Client: A glutamate on one helix of methylglyoxal synthase catches my eye, because the backbone of my nanobody's CDR2 loop gathers around it.

The target sequence is: MKIALIAHDKKKDDMVSFAYAYKPIFEQHELFATGTTGLRVMEATGLAVTRYQSGPLGGDQEIGAMIAKNALDMVIFFRDPLTAQPHEPDVNALLRLCDVYAIPLATNMASAEMLMHALNRGDLDYRKFRK

The starting nanobody is: EVQLVESGGGLVQPGGSLRLSCAASGSISGILLMAWYRQAPGKGRELVAGIYMFGLTEYADSVKGRFTISRDNAKNTLYLQMNSLRPEDTAVYYCAFPKYDPEEGKVTEYWGQGTLVTVSS

This is the structural model for those sequences.
Amino acid sequence: MKIALIAHDKKKDDMVSFAYAYKPIFEQHELFATGTTGLRVMEATGLAVTRYQSGPLGGDQEIGAMIAKNALDMVIFFRDPLTAQPHEPDVNALLRLCDVYAIPLATNMASAEMLMHALNRGDLDYRKFRK
Amino acid sequence: EVQLVESGGGLVQPGGSLRLSCAASGSISGILLMAWYRQAPGKGRELVAGIYMFGLTEYADSVKGRFTISRDNAKNTLYLQMNSLRPEDTAVYYCAFPKYDPEEGKVTEYWGQGTLVTVSS
Repeated sequence: MKIALIAHDKKKDDMVSFAYAYKPIFEQHELFATGTTGLRVMEATGLAVTRYQSGPLGGDQEIGAMIAKNALDMVIFFRDPLTAQPHEPDVNALLRLCDVYAIPLATNMASAEMLMHALNRGDLDYRKFRK
Repeated sequence: EVQLVESGGGLVQPGGSLRLSCAASGSISGILLMAWYRQAPGKGRELVAGIYMFGLTEYADSVKGRFTISRDNAKNTLYLQMNSLRPEDTAVYYCAFPKYDPEEGKVTEYWGQGTLVTVSS
């Protein structure tokens, strides 16, 4: 399965912690991330991650293009809901693309934990036959 | 900065039950994974069970259906209910969790000192 990892600045530590906790599952899948998030995940966990540019430099649009091509199976996007974001329209566009293309999306750790266990059970295998 | 203290080990006959506890001395708020490991004499340490922050669990195949991990977030305590114990379950049992330190960019693993479980006639 192909999984995108995205985090706002204040949520990057949480993303790294999450990736470490779920490393045995993540190791079995292809990981994609924006540049800084991807680097920190790789450095702390040793996971293989395909990195795009940072979100402000176009990383969100690169992930959005993958969603529009049905090239992602899951998106984990830890959002900072309490801080104004300079690229809020780009963020909202990404979330809308997940809705339009019915890509499983988690925006917090509780939802992400549920999706990781669903992934590990094979609950996302239907996507192999609907592309 | 967090200390873990295991308790509840002891001698039990085959088929018996024990409940292990792991009390944390400090806040474990935000700890994403807590686990029980065991080490038998002369063998390596192995994962027994893990519980994630929101309650999802994983078990070693050798203990599935016999052991139940649980977590009381209000009391900062991890439990392992062990039923239908077998001689091969004899080991020192440890609780542990990893914690990411963003300032150093690394993960530190915190471990308890262990509690001995002996399953024998």

Consultant: That is the target's E113, numbering sequentially along each chain rather than by an antibody scheme. It hydrogen-bonds to the binder's backbone from M53 to L56. Nearby, the binder's L32 in CDR1 lies against target S17, F18, A21 and M109, while CDR3 reaches target D13, Y20 and R40. All structures and effects on binding here are a prediction model's estimates, not measurements.

Client: What does V107I do in the binder's CDR3?

Consultant: Predicted affinity rises. Valine touches target Y20, and isoleucine keeps that contact while also reaching A44. The extra carbon probably fills a little hydrophobic space between them. This mutant becomes the incumbent, the design to beat.

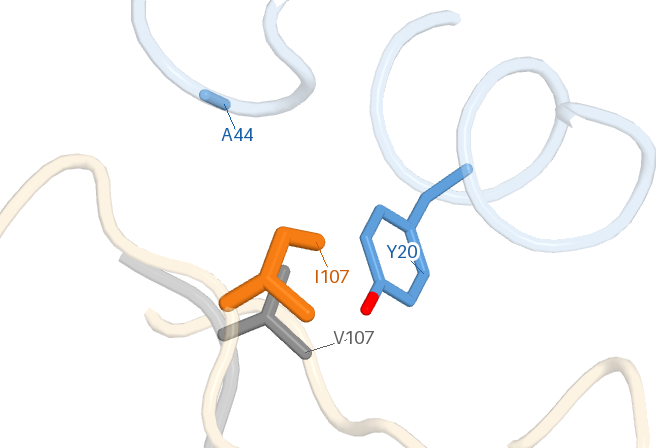
V107I beside target Y20 and A44, with the old side chain gray, the new one orange and target residues blue. Each close-up shows one of several predicted models, with close polar atoms joined by dashes; some don't hold up in repeat predictions, and the text doesn't count them.

Client: And Y52F in CDR2?

Consultant: The modelled interface deteriorates. Tyrosine rests against target A21, Y22, E113 and H117; without the hydroxyl, the E113 contact goes. Elsewhere, binder L32 trades target F18 and M109 for Y20, and L33 leaves A21. Binder M53 gains target M109 and binder E58 hydrogen-bonds to H117, but the rearrangement apparently doesn't compensate. Tyrosine stays.

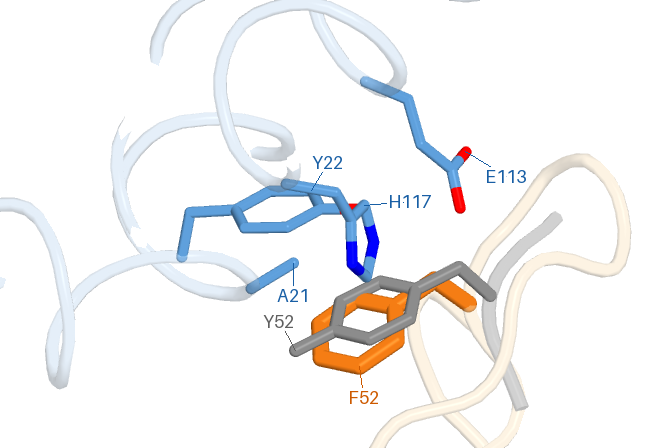
Y52F with target A21, Y22, E113 and H117.

Client: What about E109L in the binder's CDR3?

Consultant: It is expected to reduce affinity. The glutamate hydrogen-bonds to target Y20, which a leucine side chain cannot do, and the mutant has no reliable placement on the target. That bond may help position CDR3, so the glutamate remains.

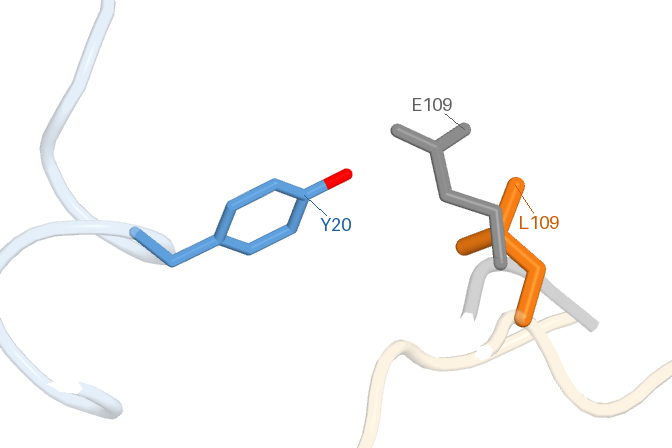
E109L next to target Y20.

Client: How does M53K fare in CDR2?

Consultant: Predicted affinity is essentially unchanged. Methionine hydrogen-bonds to target E113 through its backbone, whereas lysine only grazes that residue. A positive charge near a glutamate looks attractive, but no salt bridge appears, and the incumbent stands.

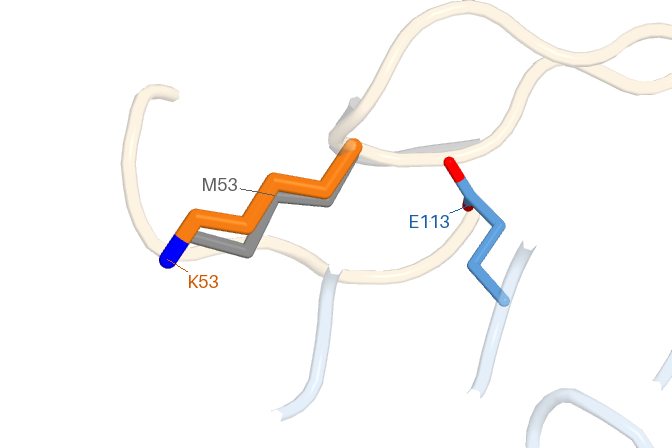
M53K next to target E113.

Client: Suppose the binder takes L32N/Y100K/P102Y together.

Consultant: Predicted affinity falls sharply. In the incumbent, L32 sits on the largely hydrophobic patch around target F18, Y100 lies on D13, V16 and A44 and hydrogen-bonds to R40, and P102 touches D13. The mutant finds no dependable pose. Asparagine may suit that patch poorly and lysine may be repelled by R40, but the blame cannot be divided. None is kept.

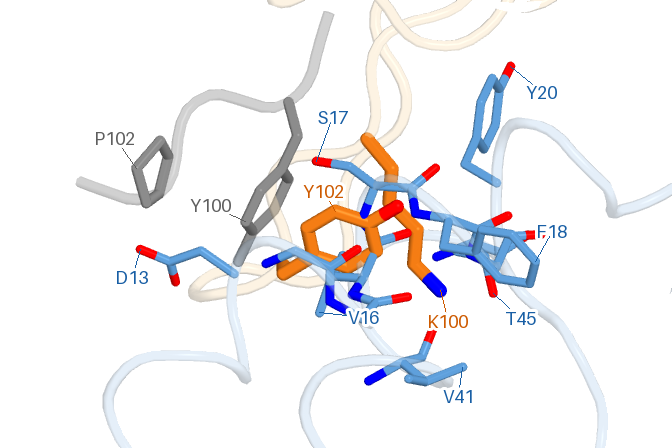
Y100K and P102Y laid onto the earlier design's pose, with target residues including D13, V16, S17 and Y20.

Client: What happens with Y52V?

Consultant: The modelled interface deteriorates badly. Tyrosine spans from target A21 and Y22 to E113 and H117, and with valine the binder has no convincing position. A short, branched side chain probably cannot bridge those helices, so Y52 stays.

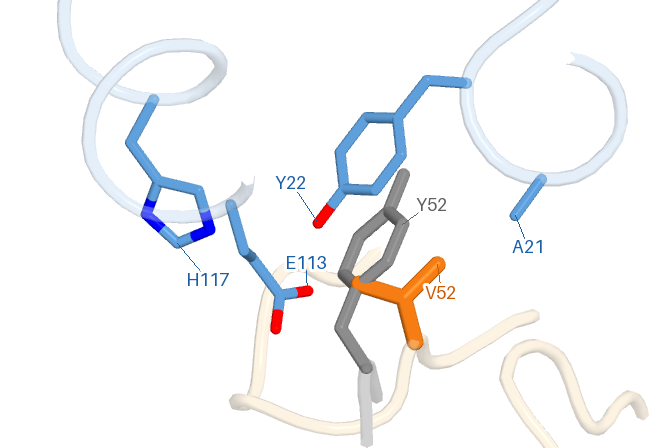
Y52V among target A21, Y22, E113 and H117.

Client: And Y100F alone, in CDR3?

Consultant: Expect a large reduction in affinity. Phenylalanine keeps the ring that lay on target D13, V16 and A44, yet the binder's placement becomes uncertain. Only the hydroxyl is missing, which suggests that the hydrogen bond to R40 is an important anchor. The incumbent keeps its tyrosine.

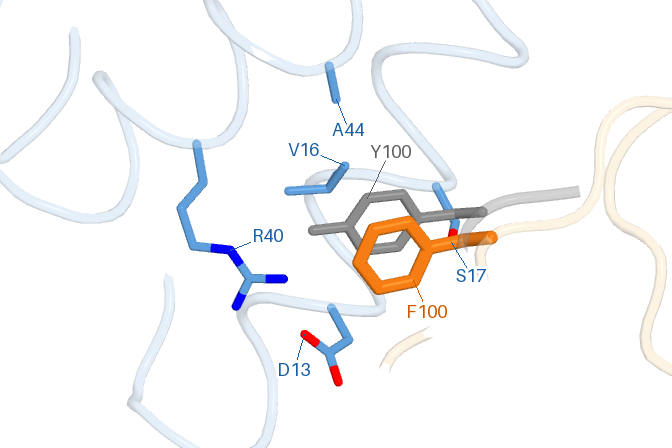
Y100F with target D13, V16, S17, R40 and A44.

Client: What does L32I do in CDR1?

Consultant: Predicted affinity increases, and the mutation is carried forward. Both isomers touch target S17, F18, A21 and M109, so the contacts don't explain the gain. Branching nearer the backbone might fit the patch more snugly or steady the loop.

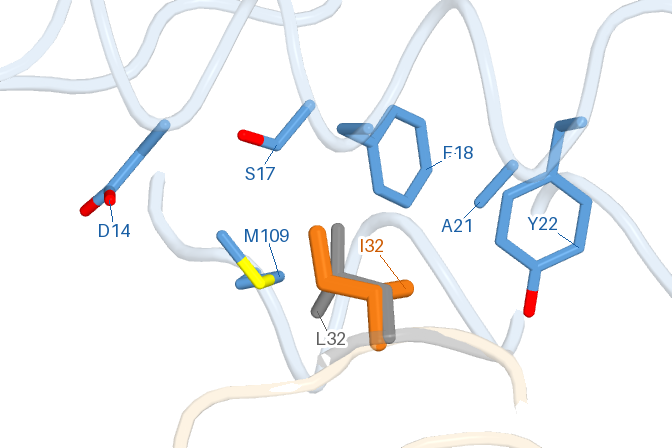
L32I with target S17, F18, A21, M109 and their neighbors.

Client: How does Y52F behave with I32 in place?

Consultant: The modelled interface holds about level. The ring again keeps target A21, Y22 and H117 and loses E113, but the surrounding contacts don't rearrange this time. The hydroxyl's value seems to depend on context. With nothing gained, Y52 remains.

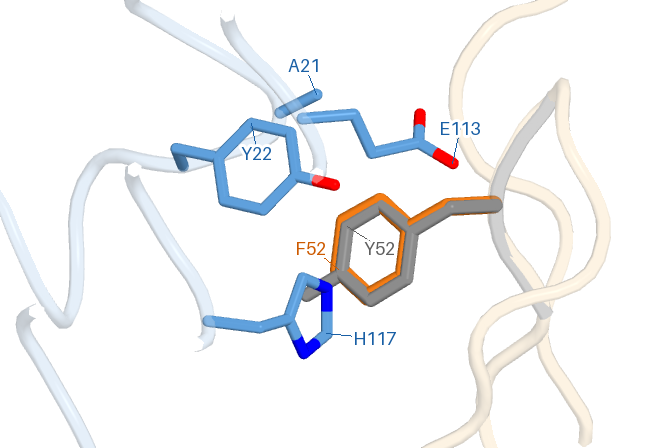
Y52F in the I32 background, with target A21, Y22, E113 and H117.

Client: What about L56Y in CDR2?

Consultant: That is expected to enhance affinity. Leucine touches target E113 and H117, while tyrosine lies against M114 and H117. An aromatic ring plausibly covers methionine and histidine better than leucine can. This mutant is the new incumbent.

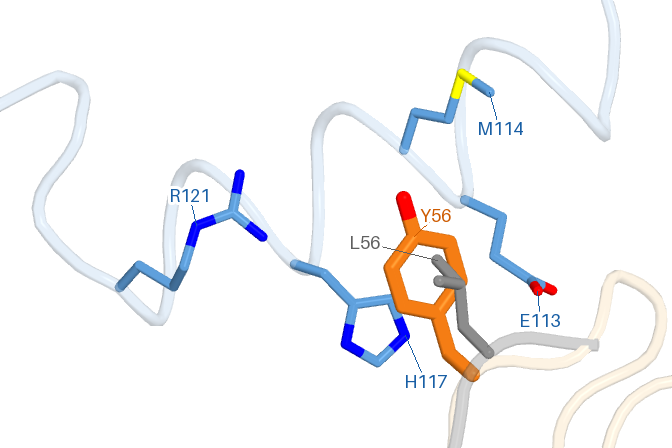
L56Y with target E113, M114, H117 and R121.

Client: And L33F/D101Y/E104R, across CDR1 and CDR3?

Consultant: The modelled interface improves, and all three are adopted. Binder position 33 touches target A21 before and after, and positions 101 and 104 make no consistent contact either way. A larger side chain at 33 might help, as might shedding negative charge from a loop near the target's acidic residues. The contacts don't settle it, and no single mutation can take the credit.

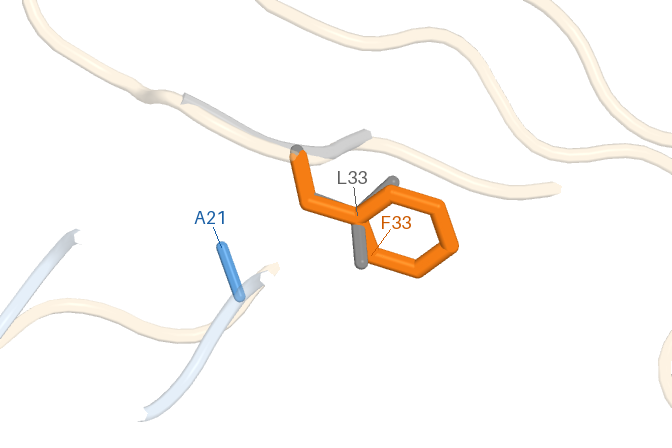
L33F beside target A21.

Client: What does F54K do in CDR2?

Consultant: Predicted affinity decreases steeply. Phenylalanine covers target M109, A110 and E113 while its backbone hydrogen-bonds to E113. With lysine, no trustworthy pose emerges. The spot seems to need hydrophobic cover more than a counter-charge, so F54 stays.

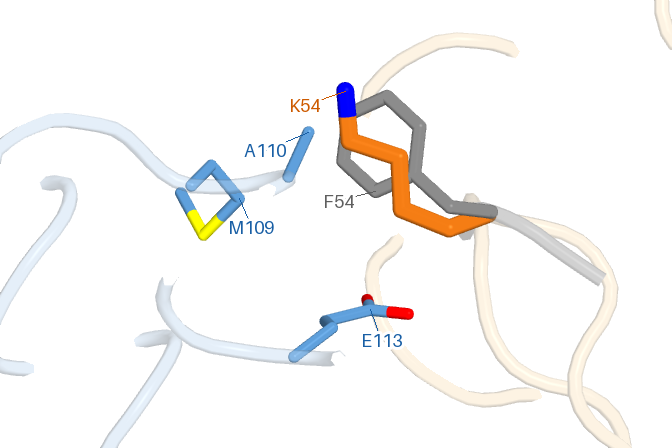
F54K laid onto the earlier design's pose, with target M109, A110 and E113.

Client: How about Y52L?

Consultant: The modelled interface deteriorates severely. The incumbent's tyrosine touches target Y22, E113 and H117, and leucine, like valine, leaves the binding position unresolved. Since phenylalanine does better than either, a flat ring seems to matter beyond hydrophobicity alone. The mutant is set aside.

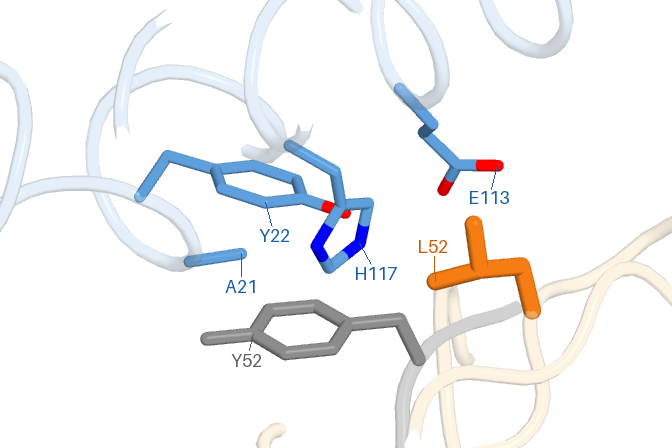
Y52L among target A21, Y22, E113 and H117.

Client: And the binder's E109L on the present incumbent?

Consultant: Predicted affinity falls again. Glutamate both lies against target Y20 and hydrogen-bonds to it, while leucine hardly reaches it. Losses in two backgrounds argue for keeping a polar partner for that tyrosine, and the glutamate is retained.

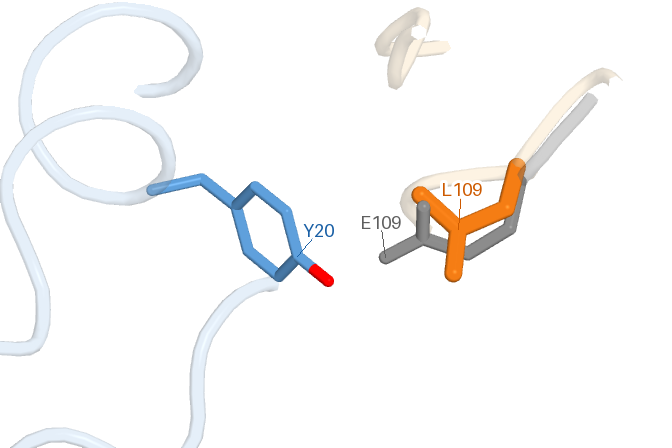
E109L in the later background, next to target Y20.

Client: What happens with Y52R?

Consultant: It is expected to reduce affinity. Arginine keeps target Y22 and hydrogen-bonds to the backbone of A21, but gives up E113 and H117. Binder F33 also leaves A21, and M53 loses its backbone bond to E113. One new hydrogen bond apparently cannot replace a ring that bridges the helices, so Y52 stays.

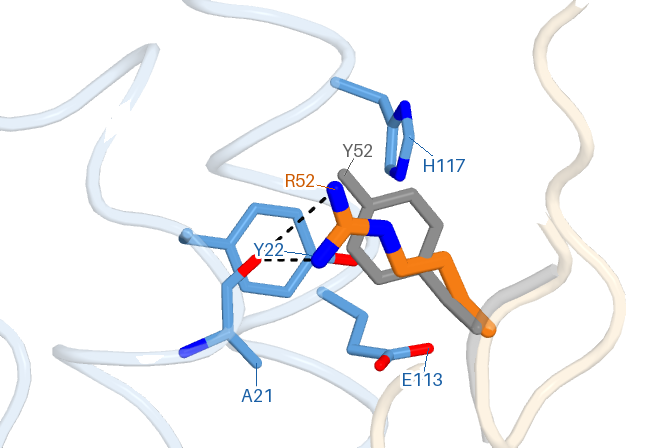
Y52R with target A21, Y22, E113 and H117.

Client: What about G105M in CDR3?

Consultant: Predicted affinity hardly moves. Glycine only brushes target E43 and A44, and methionine settles against E43. A greasy side chain on a charged residue at the rim probably earns little. The incumbent is unchanged.

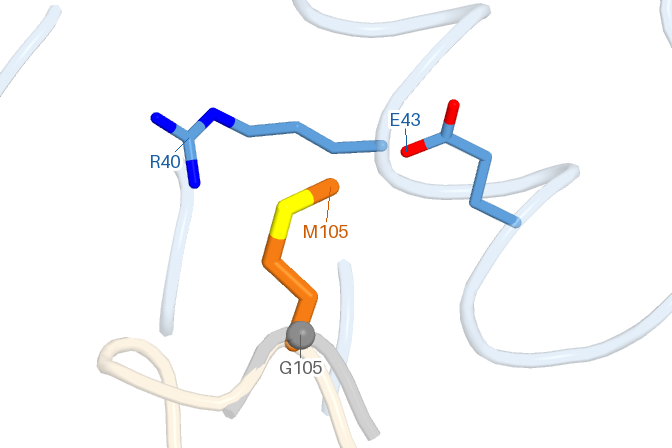
G105M near target R40 and E43.

Client: How does the binder fare with Y56W/P102K/I107L?

Consultant: Predicted affinity falls a long way. Tryptophan keeps target M114 and H117 but lacks the E113 contact that Y56 now makes. Lysine loses proline's contact with D13, and leucine holds Y20 but not A44. Binder Y100 also slips off A44. CDR3 may be loosening, though no one mutation can be singled out, and none is kept.

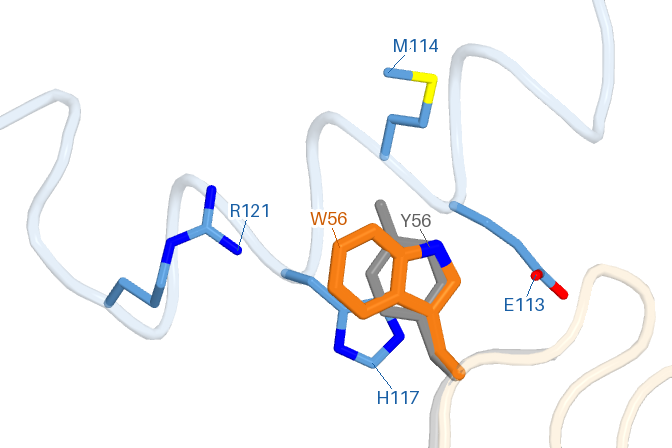
Y56W with target E113, M114, H117 and R121.

Client: And I32W/P102N/I107Q?

Consultant: The modelled interface deteriorates greatly, leaving no credible pose. The mutations replace I32 on the target's F18 patch, P102 on D13, and I107 on Y20 and A44. Tryptophan may be too bulky and the two amides too polar, but their effects are inseparable here. The incumbent stands.

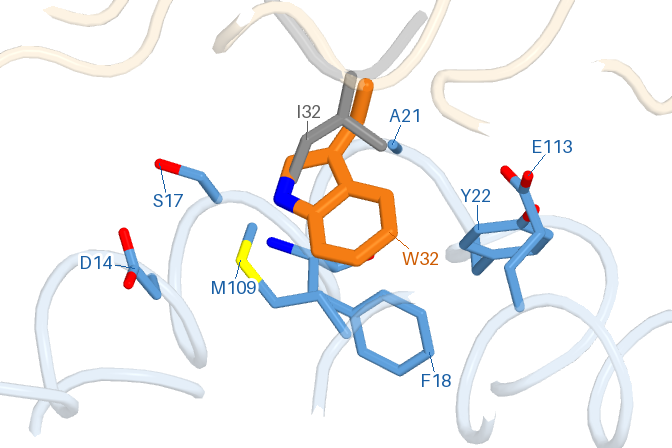
I32W with target S17, F18, A21, M109 and their neighbors.

Client: Which design comes out best overall?

Consultant: The one carrying L32I/L33F/L56Y/D101Y/E104R/V107I. Its predicted affinity is far above the starting design's, and its interface is modelled with confidence.

Its sequence is: EVQLVESGGGLVQPGGSLRLSCAASGSISGIIFMAWYRQAPGKGRELVAGIYMFGYTEYADSVKGRFTISRDNAKNTLYLQMNSLRPEDTAVYYCAFPKYYPERGKITEYWGQGTLVTVSS

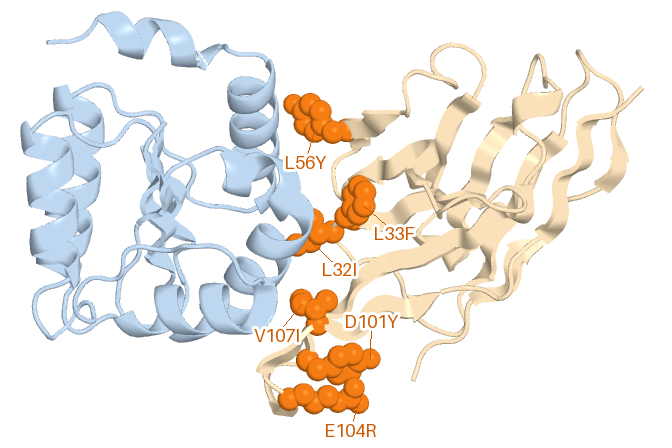
The whole final complex, with the target pale blue, the binder pale orange and side chains that differ from the start as orange spheres.

Client: So what does this target want from a binder?

Consultant: The predictions favor hydrophobic cover across its helices, held by well-placed hydrogen bonds. In CDR2, that means backbone bonds to target E113 and aromatic binder residues: Y52 between target Y22 and H117, F54 over M109 and A110, and Y56 on M114 and H117. In CDR1, they favor isoleucine at 32 against target F18 and A21.

In CDR3, they favor isoleucine at 107 on target Y20 and A44, the Y100 hydroxyl for target R40, and the binder's E109 for target Y20. Binder F33, Y101 and R104 are supported only as a group, and P102 was replaced only in combinations, all of which fared badly.

The predictions count against aliphatic residues or arginine at binder position 52, lysine at 54, and removing the hydrogen-bonding groups at 100 and 109. Placing a positive charge near target E113 brings no expected gain at any position tried.